Substitutions in a minibinder against an Achromatium SCP2 domain protein

The binder covers a mostly helical surface of an SCP2 domain-containing protein from an unclassified Achromatium. Its strands lie across hydrophobic side chains with charged residues around the rim. All structures and outcomes here are computed, so treat them as plausible predictions that no experiment has checked.

Target, possibly one domain of the protein: MPYTRSCVSHYLTLPMQLLPQEVRYKIAAQILNMIFHKERNQGDLDFLENHQVRIALADANLDVLITLKNRQIYPITKDETPELTISGTIYDYLLLIAGREDPDTLFFQRRLSMQGDTGLGVHLKNFLAAIDYTTLPLGNFIQPTVNKGLSFYEWLM

Starting binder, 63 residues, the initial working design: MTIDDLEEPEDTSSYIDDENQIGLFATRLPDGRVIYIFLGKRGLDFFPDFEDFKKDYEEYMAQ

The first mutant is Phe25→Leu + Phe46→His. Binder Phe25 rests against target Val23, Lys26, Ile27 and Gln30, and Phe46 against target Pro15, Lys148, Gly149 and Phe152. Predicted binding drops sharply. The binder shifts, Leu25 only grazes Ile27 and Gln30, and His46 meets target Leu12 instead. Both phenyl rings may help seat the binder, but this pair cannot separate their roles.

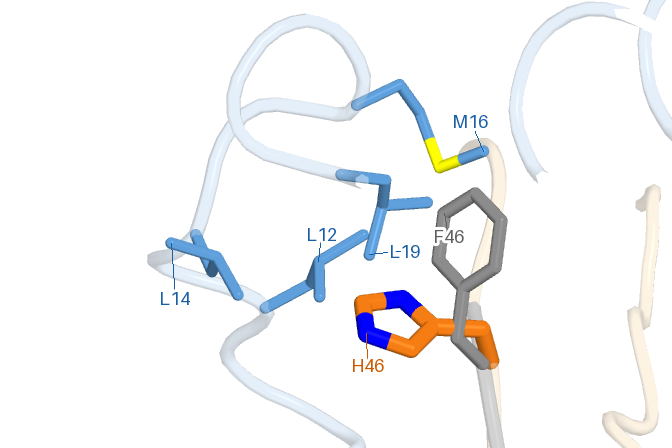
Phe46→His near target Leu12, Leu14, Met16 and Leu19, with the old binder overlaid on the new pose (old side chain gray, new orange, target blue). In every panel, a dashed line is a polar contact in that particular model; a bond that most other predictions lack is treated as absent in the text.

In Ile16→Tyr + Gln21→Phe, the original residues touch target Gln30 and His37, respectively. This mutant is predicted to underperform the working design. Both contacts survive and Phe21 also reaches target Met34, so the contacts do not explain the loss.

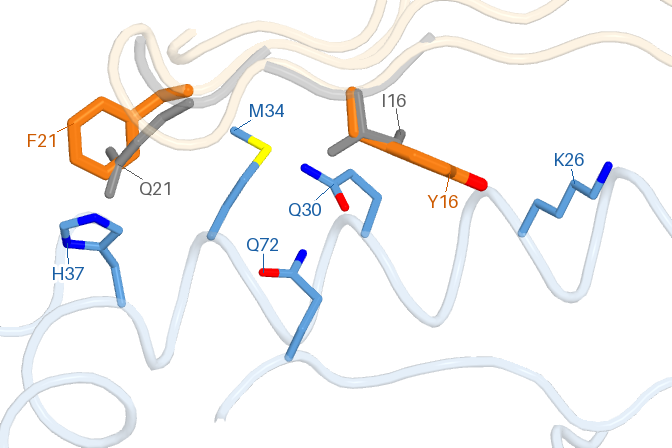
Ile16→Tyr + Gln21→Phe with target Lys26, Gln30, Met34, His37 and Gln72.

Gln21→Glu changes only the neighbor of target His37. It appears detrimental to modelled binding. Glu21 still touches His37, and since the shape hardly changes, the added negative charge is a possible cause.

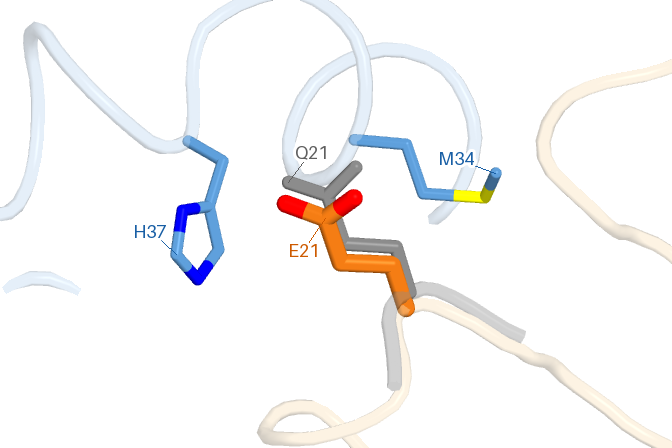
Gln21→Glu beside target Met34 and His37.

Phe25→Asp replaces the second-strand ring lying over target Val23, Lys26, Ile27 and Gln30. Computed binding falls steeply. Asp25 hydrogen-bonds to Gln30 and touches Met34, but the binder moves, pulling its Thr12 and Gln21 off the target. A hydrogen bond is probably poor compensation for a broad nonpolar contact.

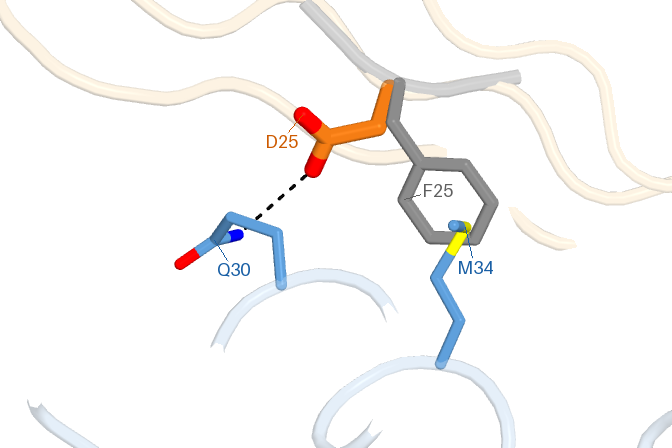
Phe25→Asp near target Gln30 and Met34, with the old binder overlaid on the new pose.

Ile35→Asp + Leu39→Tyr alters the third strand, where Ile35 meets target Phe152 and Trp155, and Leu39 meets Gln30, Ile31, Met34 and Phe141. The mutant is expected to bind far less well than the working design, and the model cannot place it reliably. A charge against aromatic rings, crowding by tyrosine, or both could be responsible.

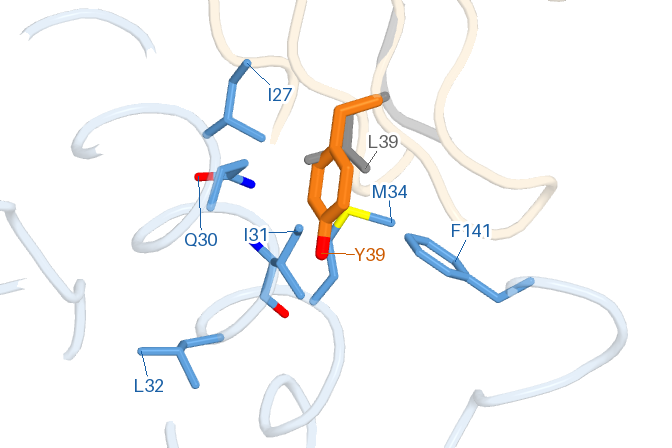
Leu39→Tyr overlaid on the earlier pose, among target Ile27, Gln30, Ile31, Met34 and Phe141.

Phe46→Ile changes the fourth-strand ring that contacts target Pro15, Lys148, Gly149 and Phe152. It looks harmful to predicted binding. Ile46 keeps only Phe152, while binder Leu29 leaves target Trp155 and binder Arg33 loses its hydrogen bonds to the target. A flat ring likely fits over Gly149 better than a shorter, branched side chain.

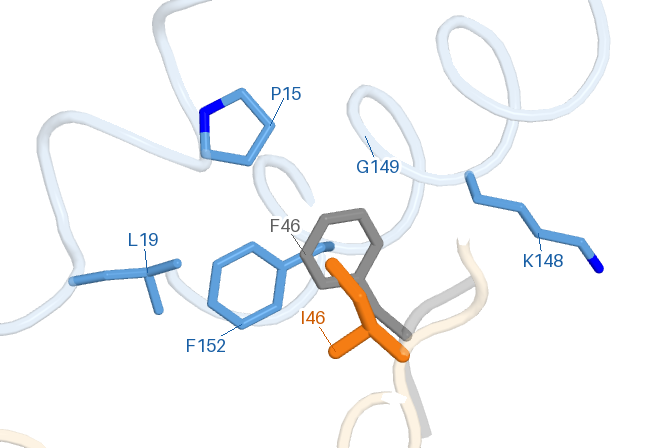
Phe46→Ile with target Pro15, Leu19, Lys148, Gly149 and Phe152.

Arg33→Val replaces a third-strand residue that lies against target Trp155 and Leu156 and hydrogen-bonds to their backbone. Predicted binding drops heavily, and no dependable binding arrangement emerges. Valine has neither arginine's reach nor its side-chain hydrogen-bond donors, which may be what secures this end of the helix.

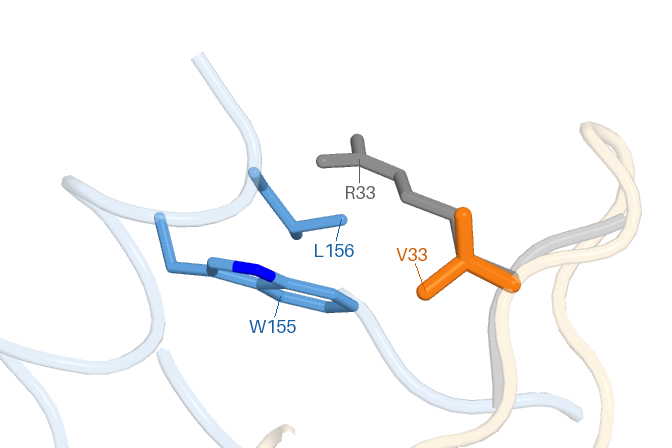
Arg33→Val overlaid on the earlier pose, near target Trp155 and Leu156.

Thr12→Glu sits in the binder's first strand, where threonine touches target Glu22 and Val23. This version is predicted to fall far short of the working design. Its placement is uncertain too, but repulsion from Glu22 is a reasonable guess.

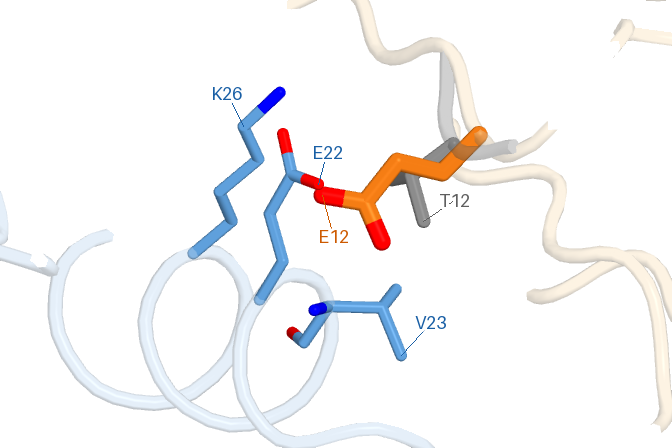
Thr12→Glu overlaid on the earlier pose, near target Glu22, Val23 and Lys26.

Lys41→Leu changes a loop residue that only brushes target Met34 and Phe141. It appears beneficial to computed binding. Leu41 settles against target Met34 and Pro137, a greasy patch that presumably suits leucine better than a charged lysine. This mutant becomes the working design.

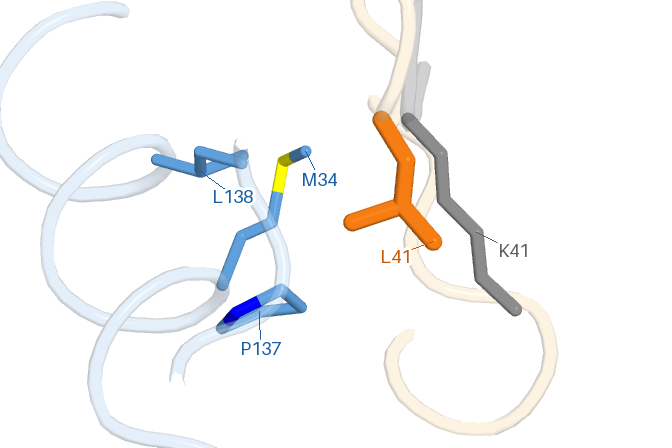
Lys41→Leu with target Met34, Pro137 and Leu138.

Arg33→Trp puts a large aromatic at the position hydrogen-bonded to target Trp155 and Leu156. Modelled binding declines sharply. Trp33 makes no consistent target contact, and binder Phe25, Leu29 and Ile35 lose Val23, Trp155 and Phe152, respectively. Bulk apparently cannot replace arginine's hydrogen bonding.

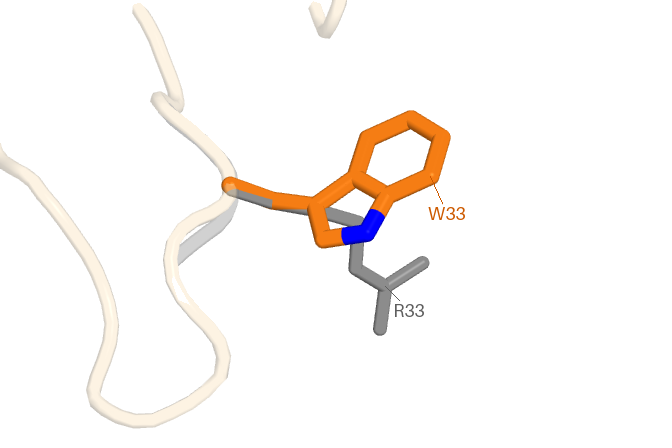
Arg33→Trp, with the old binder overlaid on the new pose and no target residue close enough to draw.

Pro48→Thr alters a loop residue resting on target Trp155. The mutant is expected to bind less well than the working design. Thr48 keeps that contact, but binder Leu29 loses its own with Trp155. Proline's rigidity may help organize the binder around the tryptophan.

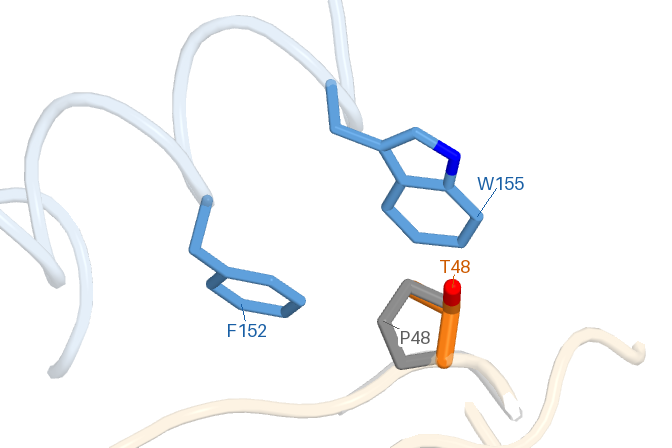
Pro48→Thr beside target Phe152 and Trp155.

Arg33→Met offers a long, flexible, uncharged side chain where arginine meets target Trp155 and Leu156. It appears strongly detrimental to predicted binding. Met33 finds no stable partner, and the same neighboring contacts vanish as with tryptophan, although binder Asp18 gains a hydrogen bond to target His37. Together, the valine, tryptophan and methionine results point to arginine's guanidinium group as the important feature.

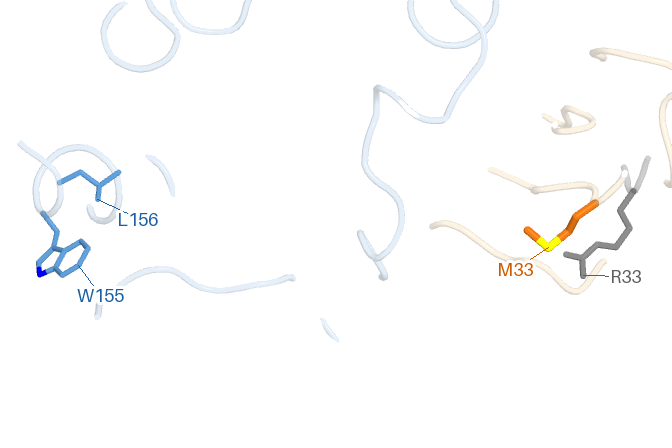
Arg33→Met near target Trp155 and Leu156.

Phe25→Leu now comes alone, replacing a ring that in the working design touches target Val23, Lys26 and Ile27. Computed binding drops by a wide margin. Leu25 keeps Lys26 and Ile27 but misses Val23. Binder Ser14 gains a hydrogen bond to Lys26, while binder Asp11 comes near the like-charged target Glu22. With aspartate and leucine both faring badly, the site seems to need the ring's breadth as well as its hydrophobicity.

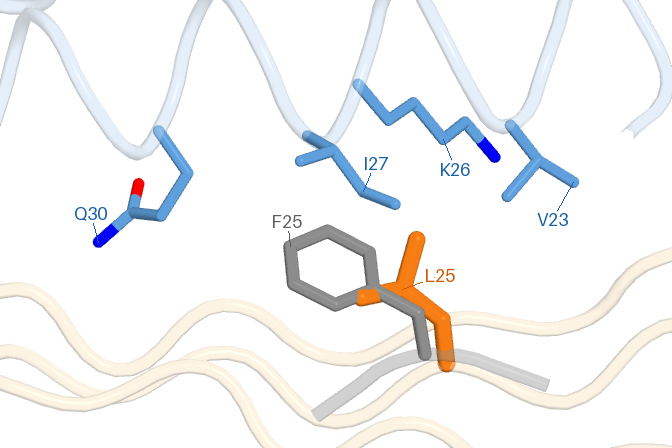
Phe25→Leu with target Val23, Lys26, Ile27 and Gln30.

In Ile35→Val + Arg42→Asn, Ile35 lies against target Phe152 and Trp155, while Arg42, in a loop, skims Asn140, Phe141 and Pro144. This mutant is predicted to outperform the working design. Val35 retains only Phe152, Asn42 remains peripheral, and binder Leu41 loses target Pro137. The contacts do not account for the gain, and neither substitution can be credited alone. Both carry forward into the working design.

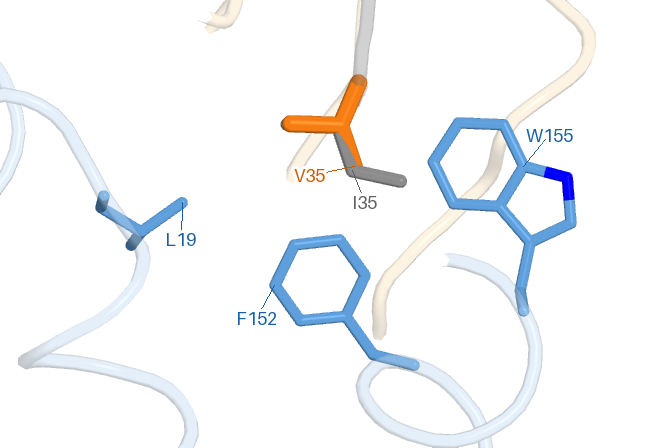
Ile35→Val with target Leu19, Phe152 and Trp155.

Gln21→Arg + Leu41→Val changes the partner of target His37 and the leucine now touching target Met34 and Leu138. The pair looks very damaging to modelled binding. Arg21 still meets His37, but Val41 makes only glancing contacts. Valine may be too short for the patch, though the new charge at position 21 could also contribute.

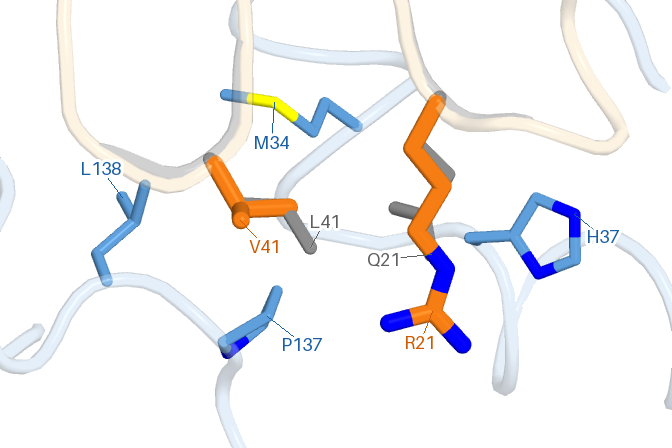
Gln21→Arg + Leu41→Val with target Met34, His37, Pro137 and Leu138.

Leu39→Val + Leu44→Ser shortens two leucines. Leu39 touches target Gln30, Ile31, Met34 and Phe141, while Leu44 touches Ile27 and Thr145 and makes a backbone hydrogen bond to Thr145. Predicted binding falls substantially. Val39 keeps only Gln30, and Ser44 preserves its Thr145 interactions but loses Ile27. The lost hydrophobic contact is the likely cost, in unknown shares.

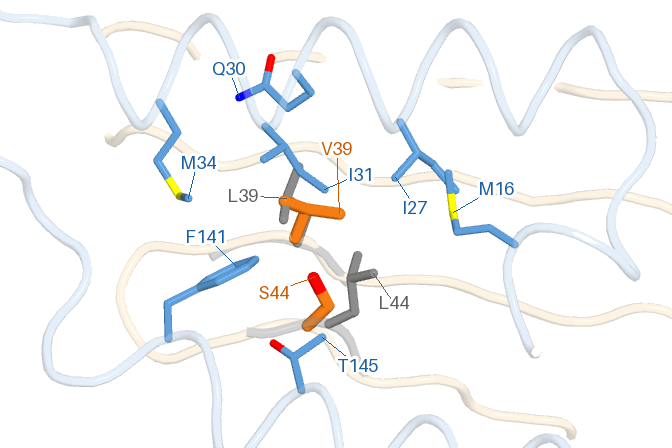
Leu39→Val + Leu44→Ser with target Ile27, Gln30, Ile31, Met34, Phe141 and Thr145.

Thr27→Met + Leu29→Phe enlarges second-strand residues that touch target Val23 and Trp155, respectively. The mutant is expected to trail the working design by far. Met27 adds target Leu19 and Pro20, Phe29 trades Trp155 for Phe152 and Leu156, and binder Thr12 loses target Glu22. The extra bulk may disturb the fit despite reaching new partners.

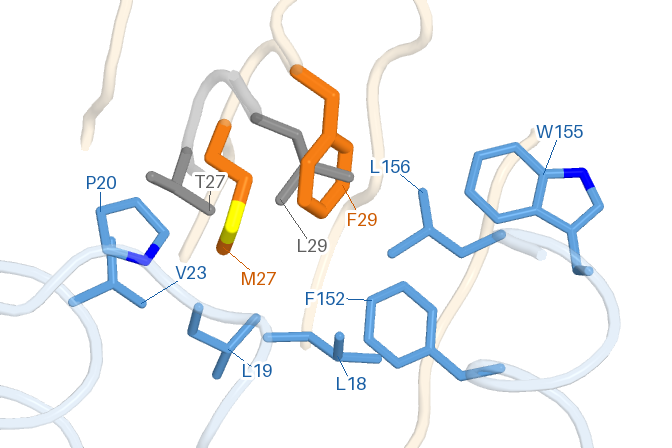
Thr27→Met + Leu29→Phe with target Leu19, Pro20, Val23, Phe152, Trp155 and Leu156.

The best design overall carries Ile35→Val + Lys41→Leu + Arg42→Asn. It is predicted to bind far better than the starting binder, with a confidently modelled interface.

Final binder: MTIDDLEEPEDTSSYIDDENQIGLFATRLPDGRVVYIFLGLNGLDFFPDFEDFKKDYEEYMAQ

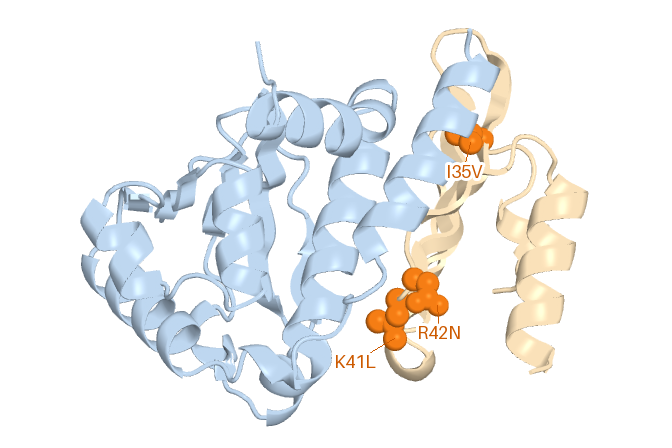
The whole final complex, with the target pale blue, the binder pale orange and the changed side chains as orange spheres.

For this target, the predictions favor phenylalanine at binder position 25, over target Val23, Lys26 and Ile27, and at position 46, against target Gly149 and Phe152. They favor arginine at 33, hydrogen-bonding to the backbone of target Trp155 and Leu156, with Pro48 resting on Trp155. Leucine suits position 41 beside target Met34. On evidence from paired substitutions only, they also favor leucines at 39 and 44, Thr27 with Leu29, and Val35 with Asn42. Binder Ile37, against target Leu19 and Ile27, and the salt bridges from binder Asp18 and Asp45 to target Arg40 and Lys148 persist but are untested.

The predictions argue against smaller side chains in place of either phenylalanine, hydrophobic replacements for Arg33, and glutamate at binder position 12 or 21, where neutral threonine and glutamine do better. They also caution against adding bulk just to reach more of the target, since a mutant can gain contacts and still be predicted to bind less well.